Client: My target is a HicB family antitoxin from Parasutterella: MEFSMFTYPAKITKDGDFFLVSFRDFYGNEPVTQGQTYEEALSMASDWLLSEATIALDDKEKLPKASPAKKGEVLIRMPLSAQIKLRLLYEMIDQSVSGSELARRMNIKRPSVQNIIKADHATKIDTLQRAFNALGKELVVELR

My starting design is an 80-residue minibinder: SKEALKEIKEIIREILEEAKEDLSPQELLRAIAYAIFAMIREHGPPLSLRRLLRKILKAYEKNPNDKEKFIEEVREILDE

Structure prediction before any mutation:
């Protein structure tokens, strides 16, 4: 998927011995990471974005709205599992559903819900589907 | 690690002490960010260093033209 609500444009600019990475949608486009080569800067941009997603999930906050890329920018994405978990968190926020309430609807223990919305926890697809169903939503499968 | 976080906090305190009179808020932010980037390169990118930079970036966004307020907020972050 080339464009999604969780794909962000990055600018990578050589500055001395390093390639600085910034994102227009984050922190006023100030540098957030760097690499020694362009390829390393791309890898560090992806790692940084996943870190932001991880923190957003931990803190139960939405990320900034993603902008389309401008000329000279590269689109950075995060793993699909992080994207799905962020989408679940956003739905919980939009519906004002707490982790405790989601756990009640799913008939599971509260710590299990905390794991569902953790970026580094392996969550089964069927569990994610149950979580969305508890919010009145359905995950569907499409390939592009 | 806890050691990398402790070390970078001392480096940031030194930057604030030695450079605050001569640098703009953005220049201070950049000096701090580059020190954190170097620490990440040496020790890998632990989430704690990313969280530290994130808090400092947010402090800068709140007061990009008020150096004294920016420095005060960074010092509070370092004391956490």
């Amino acid at each position: 998927m080339e464009f999604s609500m969780f794909t962000y444009p990055a600018k990578i600019t050589k500055d001395g011995d390093f390639f600085l990475v910034s994102f227009r949608d984050f922190y006023g486009n100030e540098p957030v990471t760097q690499g020694q080569t362009y390829e390393e800067a791309l890898s560090m941009a992806s790692d940084w974005l996943l870190s932001e997603a991880t923190i957003a999930l931990d803190d139960k906050e939405k990320l900034p709205k993603a902008s389309p890329a401008k000329k000279g920018e590269v689109l950075i994405r995060m793993p699909l599992s992080a994207q799905i978990k962020l989408r679940l968190l956003y739905e919980m926020i939009d519906q004002s559903v707490s982790g405790s309430e989601l756990a009640r609807r799913m008939n599971i223990k509260r710590p299990s819900v905390q794991n569902i919305i953790k970026a580094d926890h392996a969550t089964k697809i069927d569990t994610l589907q149950r979580a969305f169903n508890a919010l009145g939503k359905e995950l569907v499968v499409e390939l592009r | 690690s806890k050691e990398a976080l402790k070390e970078i906090k001392e480096i940031i305190r030194e930057i604030l002490e030695e450079a605050k009179e001569d640098l703009s808020p953005q220049e201070l932010l950049r000096a701090i960010a580059y020190a954190i980037f170097a620490m990440i390169r040496e020790h890998g990118p632990p989430l704690s260093l990313r969280r530290l930079l994130r808090k400092i970036l947010k402090a800068y966004e709140k007061n990009p033209n008020d150096k004294e307020k920016f420095i005060e907020e960074v010092r509070e972050i370092l004391d956490e």

What does the site look like?

Consultant: Nothing here is measured: the structures are computed, and each outcome reflects how a prediction model rates the interface. The target offers nonpolar surface at Leu20, Tyr27, Pro31, Val32, Trp48 and Ile55, among acidic residues including Glu30, Glu40, Asp47, Glu52, Asp58 and Asp59. The binder's second helix lies against the target's strands and the Glu30 loop, while its third meets a target helix and Tyr27.

Client: Is the variant with p.Phe37Tyr, p.Arg41Asn, p.Arg51Gln and p.Arg54Lys worth pursuing?

Consultant: No, it is predicted to bind far worse. Originally, binder Phe37 rests on target residues Pro31 to Gln34, and all three arginines form salt bridges. The variant cannot be placed reliably, so its new contacts are unknown.

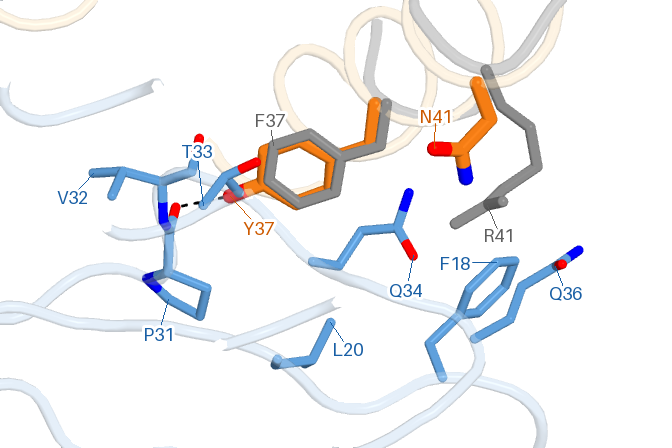
Binder p.Phe37Tyr and p.Arg41Asn, old side chains gray and new orange, with target Phe18, Val32, Gln34 and Gln36 in blue. In every panel, a dashed line is a polar contact in that particular model; some don't hold up in repeat predictions, and the text doesn't count them.

Client: Do p.Leu53Arg and p.Glu61Asp favour or disfavour binding?

Consultant: They strongly disfavour it in the prediction. In the third helix, position 53 trades packing against target Val32 for a hydrogen bond to the Pro31 backbone. The shorter binder Asp61 loses the bond to target Gly28 and scarcely reaches Tyr27. The lost contacts may outweigh the new ones.

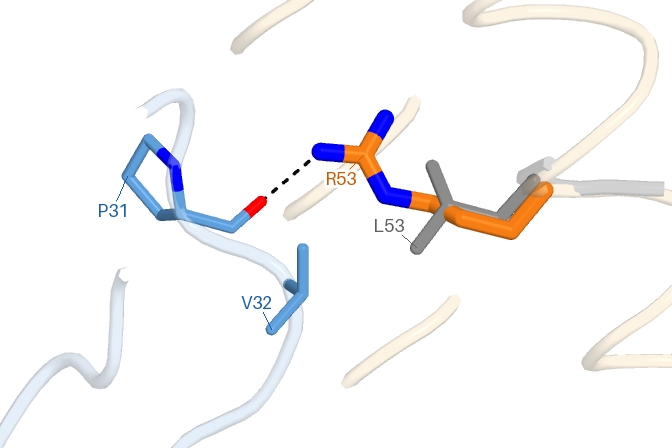
Binder p.Leu53Arg with target Pro31 and Val32.

Client: Are p.Arg51Lys, p.Leu53Ile, p.Lys58Gln and p.Glu61Asp expected to increase affinity?

Consultant: No, a large decrease is expected. Binder Lys51 loses the salt bridges to target Asp58 and Asp59, and binder Gln58 loses the one to target Glu61. Binder Ile53 only grazes target Val32, and binder Asp61 has no lasting contact. Even conservative replacements can apparently undo charge pairing.

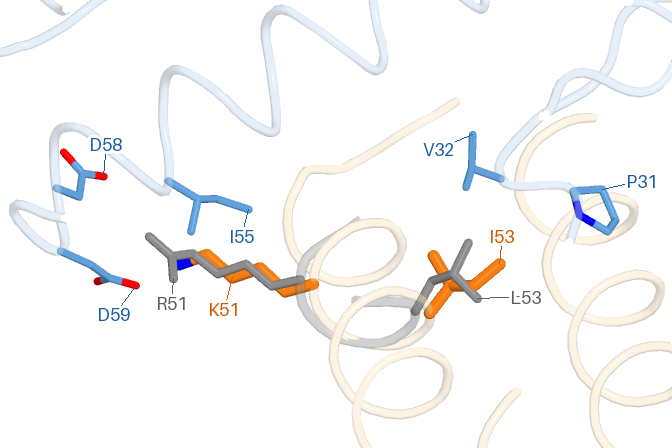
Binder p.Arg51Lys and p.Leu53Ile with target Val32, Ile55, Asp58 and Asp59.

Client: Is combining p.Tyr34Arg, p.Phe37Tyr, p.Arg50Asn and p.Arg54Leu worthwhile?

Consultant: No, modelled binding is far worse. This removes the ring lying on target Leu20 and the arginines paired with target Asp47, Glu52, Asp59 and Glu61. No trustworthy arrangement emerges to show what the new side chains do.

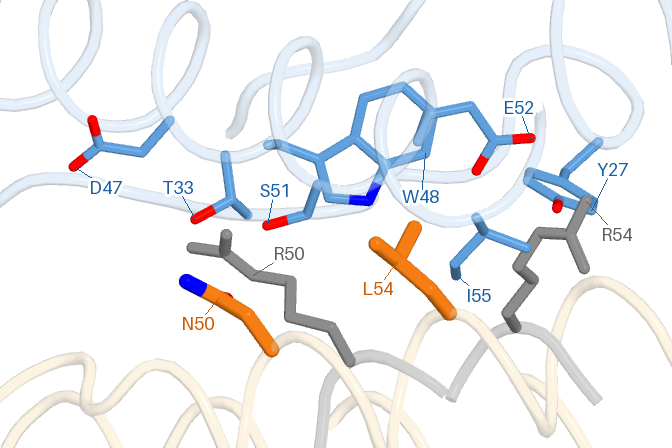
Binder p.Arg54Leu and p.Arg50Asn with target Tyr27, Asp47, Trp48 and Glu52.

Client: Comment on whether p.Ala33Leu, p.Tyr34Phe, p.Arg50Tyr and p.Leu53Gln favour binding.

Consultant: They are predicted to favour it, and this variant becomes the incumbent, the design that later replacements build on. Where leucine simply touched target Val32, binder Gln53 hydrogen-bonds to that residue's backbone and to target Trp48. Binder Tyr50 gives up arginine's polar bonds but still lies against target Trp48 and Ser51. Binder Phe34 stays on target Leu20, and binder Leu33 brushes target Pro31. Glutamine's amide, both donor and acceptor, plausibly suits this spot, but the four replacements share the credit.

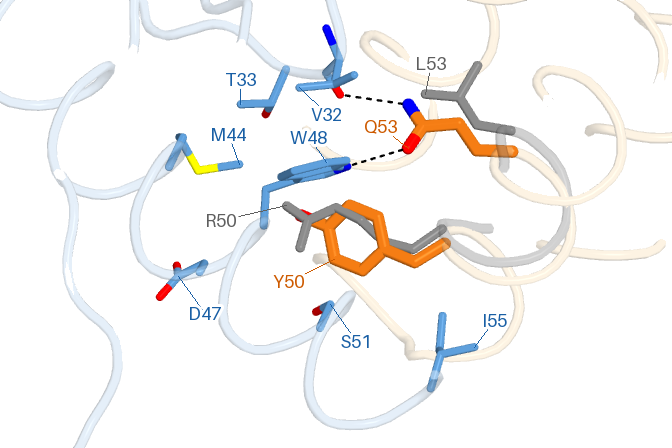
Binder p.Arg50Tyr and p.Leu53Gln with target Val32, Asp47, Trp48 and Ser51.

Client: Should p.Gln26Tyr with p.Glu61Lys raise affinity?

Consultant: No, a large drop from the incumbent is expected. Target Glu30 still touches binder position 26, but loses its hydrogen bond there and its salt bridge with binder Arg30. Binder Lys61 also hardly meets target Tyr27, where glutamate rested.

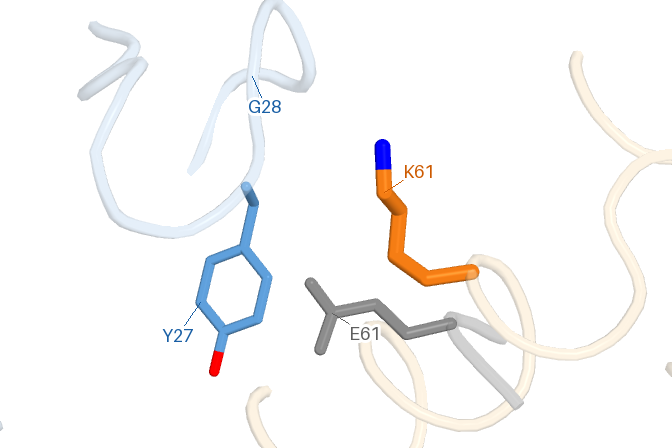
Binder p.Glu61Lys with target Tyr27 and Gly28.

Client: Is the p.Leu29Val, p.Phe37Tyr, p.Leu47Tyr and p.Gln53Thr variant worth pursuing?

Consultant: No, predicted binding is far weaker. Binder Val29 loses target Glu30, and binder Thr53 makes neither of glutamine's hydrogen bonds, probably because both are too short. Binder Tyr37 leaves target Pro31, Val32 and Thr33 to bond with Glu40, while binder Tyr47 bonds with target Asp58. Those new bonds evidently do not compensate.

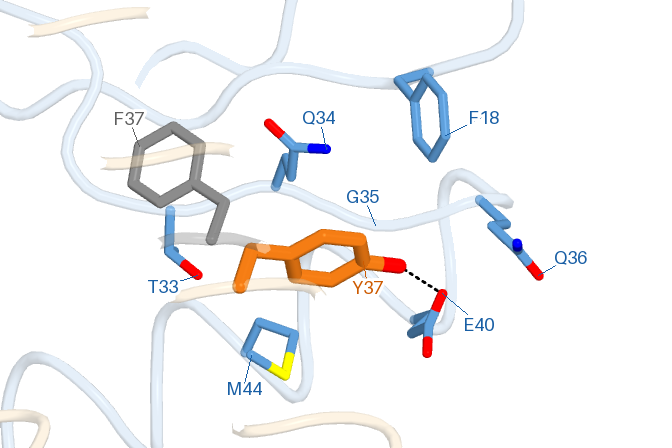
Binder p.Phe37Tyr with target Gln34, Gly35, Glu40 and Met44.

Client: Do p.Ile40Met, p.Arg41Lys, p.Arg51Phe and p.Gln53Met help or hinder binding?

Consultant: They greatly hinder it, as modelled. Binder Lys41 loses arginine's bonds to target Gln36 and Glu40, suggesting that charge alone is insufficient there. Binder Phe51 and Met53 touch target Ile55 and Val32 respectively, without the former salt bridges and hydrogen bonds. Binder Met40 loses a marginal contact with target Met44.

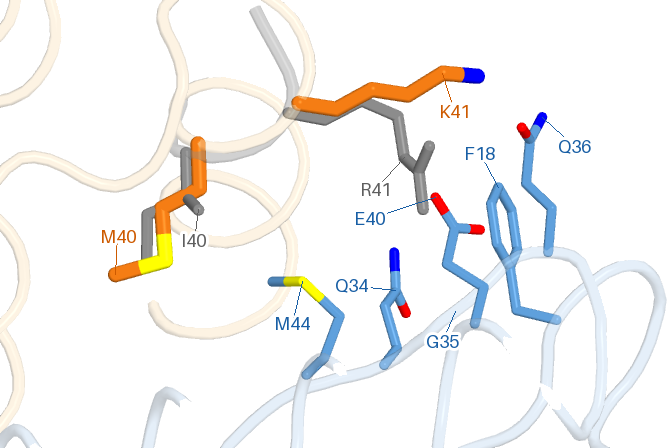
Binder p.Arg41Lys and p.Ile40Met with target Gln36, Glu40 and Met44.

Client: Is higher affinity expected from p.Phe37Tyr, p.Arg51Glu, p.Gln53Arg and p.Arg54Tyr?

Consultant: No, much lower affinity is expected. Binder Glu51 puts a negative charge beside target Asp58, probably turning attraction into repulsion, and binder Tyr54 forfeits arginine's salt bridges. Binder Arg53 bonds to target Ser51 instead of Val32 and Trp48. Binder Tyr37 again reaches for target Glu40, and the whole binder shifts.

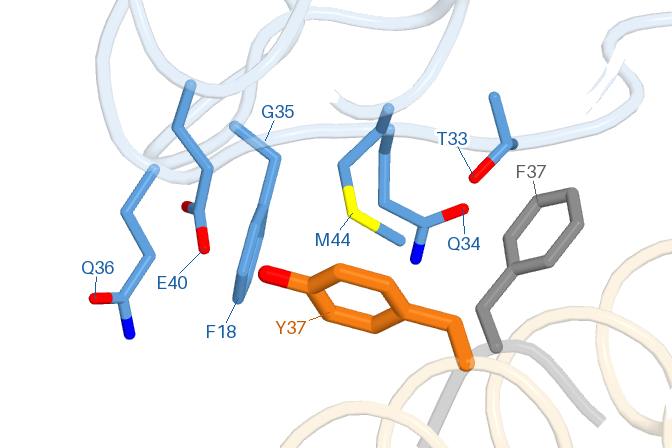
Binder p.Phe37Tyr beside target Gln34, Gly35, Glu40 and Met44.

Client: Would you pursue p.Arg41Tyr with p.Leu57Lys?

Consultant: No, computed binding is far worse. Binder Tyr41 lies against target Phe18 and Gln36 but loses the Gln36 hydrogen bond and Glu40 salt bridge. Binder Lys57 keeps target Tyr27 and adds Val32 and a bond to the Pro31 backbone, though a charge in such nonpolar surroundings may be costly.

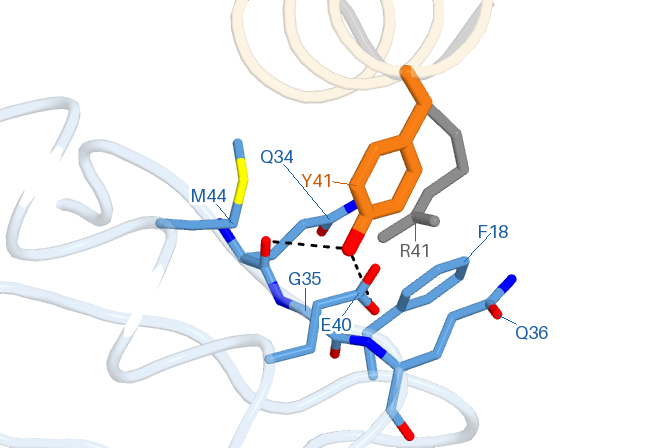
Binder p.Arg41Tyr with target Phe18, Gln36 and Glu40.

Client: Do p.Leu47Met and p.Arg54His favour or disfavour binding?

Consultant: They favour it in the prediction, and both join the incumbent. In the third helix, Met47 covers target Ser51, Thr54 and Ile55, as leucine did. Binder His54 keeps the hydrogen bond to target Tyr27 and the contact with Ile55, but exchanges arginine's salt bridges for a hydrogen bond to target Glu52. The compact ring may fit better, though the contacts don't clearly explain the gain, and neither replacement is tested alone.

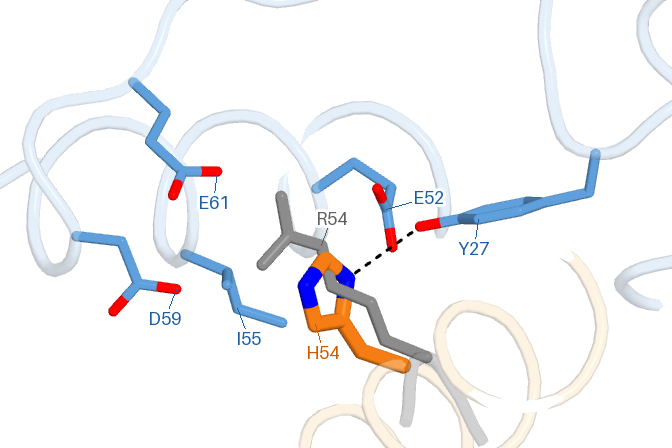
Binder p.Arg54His with target Tyr27, Glu52 and Ile55.

Client: Are p.Leu29Tyr, p.Arg41Ile, p.Pro45Tyr and p.His54Tyr expected to increase affinity?

Consultant: No, a steep decrease is expected. Binder Ile41 abandons target Phe18, Gln36 and Glu40 for Met44, which the binder's loop residue Tyr45 also touches. Binder Tyr29 swaps target Glu30 for a bond to the Pro31 backbone. Binder Tyr54 still packs, but without histidine's hydrogen bonds.

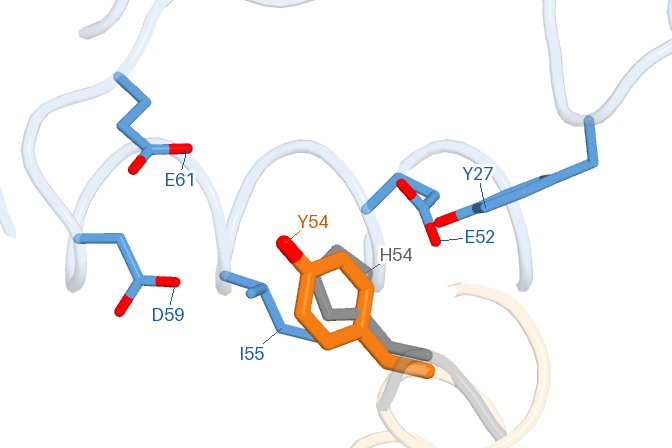
Binder p.His54Tyr with target Tyr27, Glu52 and Ile55.

Client: Is a variant with p.Gln26Arg, p.Ala31Ile, p.Tyr50Arg and p.His54Arg worth taking further?

Consultant: No, it is predicted to bind worse. Binder Arg26 pairs with target Glu30, binder Arg54 regains its salt bridges, and binder Arg50 bonds to target Ser51. The binder's Ile31 makes no stable contact, and its Gln53 loses the bond to target Trp48. More salt bridges, it seems, need not help even on an acidic surface.

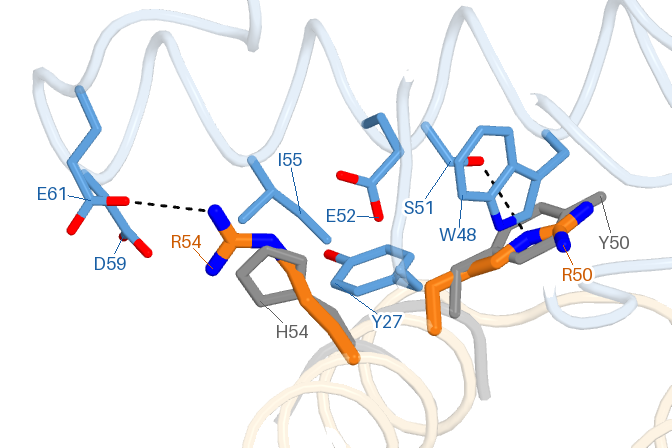
Binder p.His54Arg and p.Tyr50Arg with target Trp48, Ser51, Glu52 and Asp59.

Client: Comment on how p.Arg30Tyr, p.Tyr50Phe, p.Lys58Tyr and p.Glu61Lys affect binding.

Consultant: They strongly disfavour modelled binding. Binder Tyr30 replaces the salt bridge to target Glu30 with a hydrogen bond, and binder positions 58 and 61 largely let go of target Tyr27. Binder Phe50 keeps tyrosine's packing partners, so the cause may lie with the other replacements.

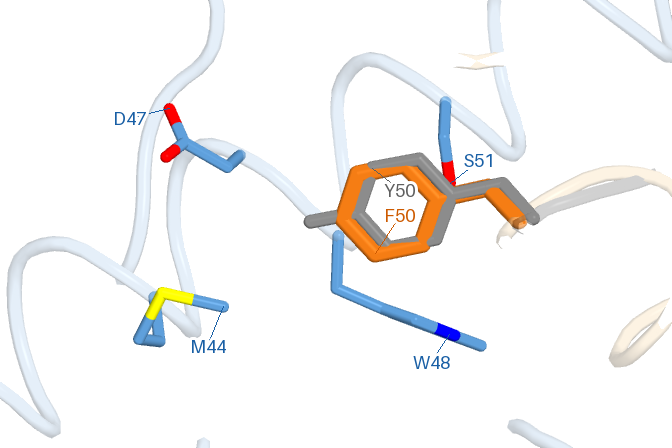
Binder p.Tyr50Phe with target Asp47, Trp48 and Ser51.

Client: Should affinity rise with p.Phe34Tyr, p.Met47Gln, p.Leu57Val and p.Glu61Gln?

Consultant: No, it is expected to fall. Binder Tyr34 only skims target Leu20, and binder Gln47 gains a bond to the target's Ser51 backbone but leaves Ile55. Binder Val57 stays on target Tyr27, which binder Gln61 gives up for the target's Phe26 backbone. Thinner nonpolar packing is a plausible cause.

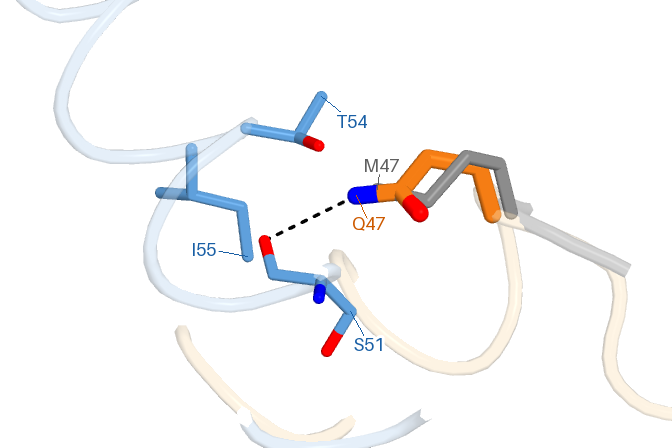
Binder p.Met47Gln with target Ser51, Thr54 and Ile55.

Client: Is p.His54Tyr with p.Tyr60Leu worth pursuing?

Consultant: No, predicted binding is weaker. Binder Tyr54 keeps target Ile55 but loses the hydrogen bonds to Tyr27 and Glu52. Binder Leu60 loses only a faint contact with target Glu30, which points to position 54 without proving it.

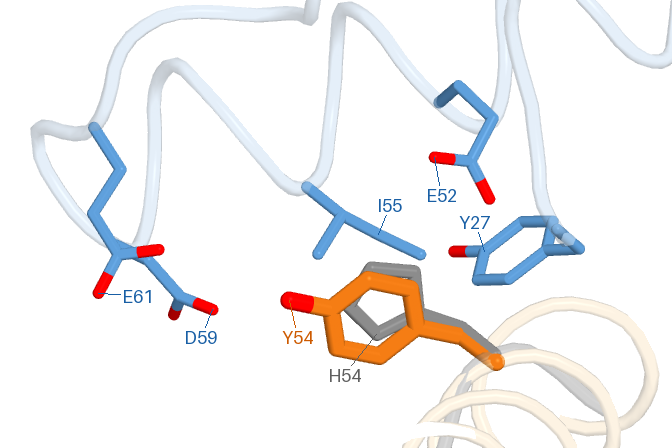
Binder p.His54Tyr beside target Tyr27, Glu52 and Ile55.

Client: Do p.Arg30Leu, p.Leu57His, p.Lys58Ala and p.Glu61Phe favour or disfavour binding?

Consultant: They are predicted to disfavour it heavily. Binder Leu30 touches target Pro31 but cannot pair with Glu30, and binder Ala58 hardly reaches target Tyr27. Binder His57 and Phe61 both keep that tyrosine and add target Val32 and Glu30 respectively, apparently too little to offset the losses.

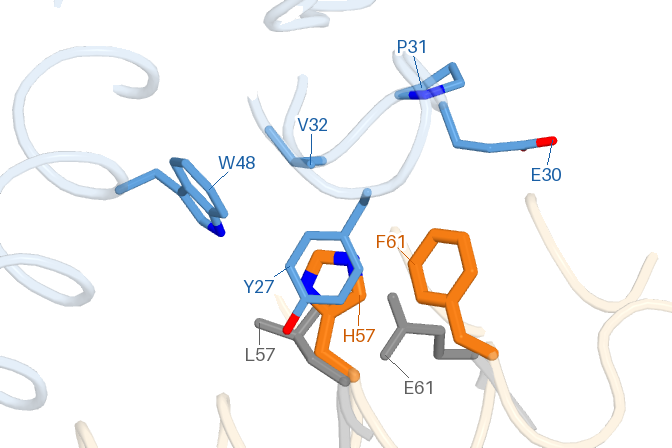
Binder p.Leu57His and p.Glu61Phe, the old binder overlaid on the new pose, with target Tyr27, Glu30 and Val32.

Client: Which design comes out best overall?

Consultant: The incumbent carrying p.Ala33Leu, p.Tyr34Phe, p.Leu47Met, p.Arg50Tyr, p.Leu53Gln and p.Arg54His. Its interface is modelled confidently, and it is predicted to bind far better than the start. Its sequence is: SKEALKEIKEIIREILEEAKEDLSPQELLRAILFAIFAMIREHGPPMSLYRLQHKILKAYEKNPNDKEKFIEEVREILDE

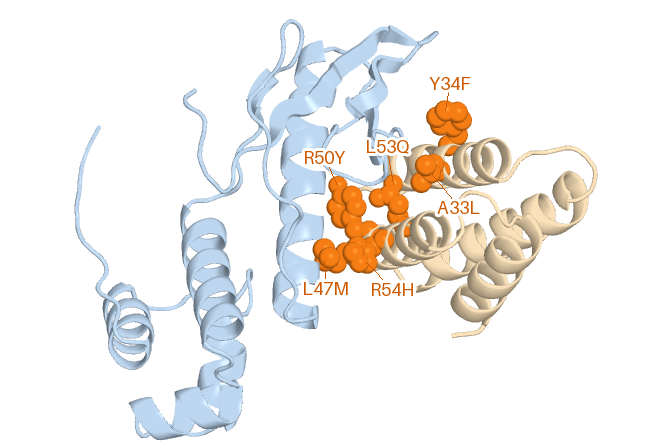
The final complex, target pale blue and binder pale orange, with side chains that differ from the start as orange spheres.

Client: So what does this target want from a binder?

Consultant: Since the replacements come in groups, single-position preferences are inferences. On the binder's second helix, the predictions favour Phe34 against target Leu20 and Phe37 across target Pro31 to Gln34. These rings are flanked by binder Gln26, Leu29 and Arg30 around target Glu30, and by binder Arg41 reaching target Gln36 and Glu40.

On the third helix, they favour nonpolar Met47 and aromatic Tyr50 against the target helix, with binder Arg51 paired to target Asp58. They also favour hydrogen-bonding side chains nearby: binder Gln53 for target Val32 and Trp48, and binder His54 for target Tyr27 and Glu52. Binder Leu57, Lys58 and Glu61 complete the packing around target Tyr27.

The predictions go against variants that put tyrosine at binder position 37 or 54, remove arginine from 30, 41 or 51, or replace the binder's Leu57 or Glu61. Nor do they reward adding positive charge simply because the target is acidic.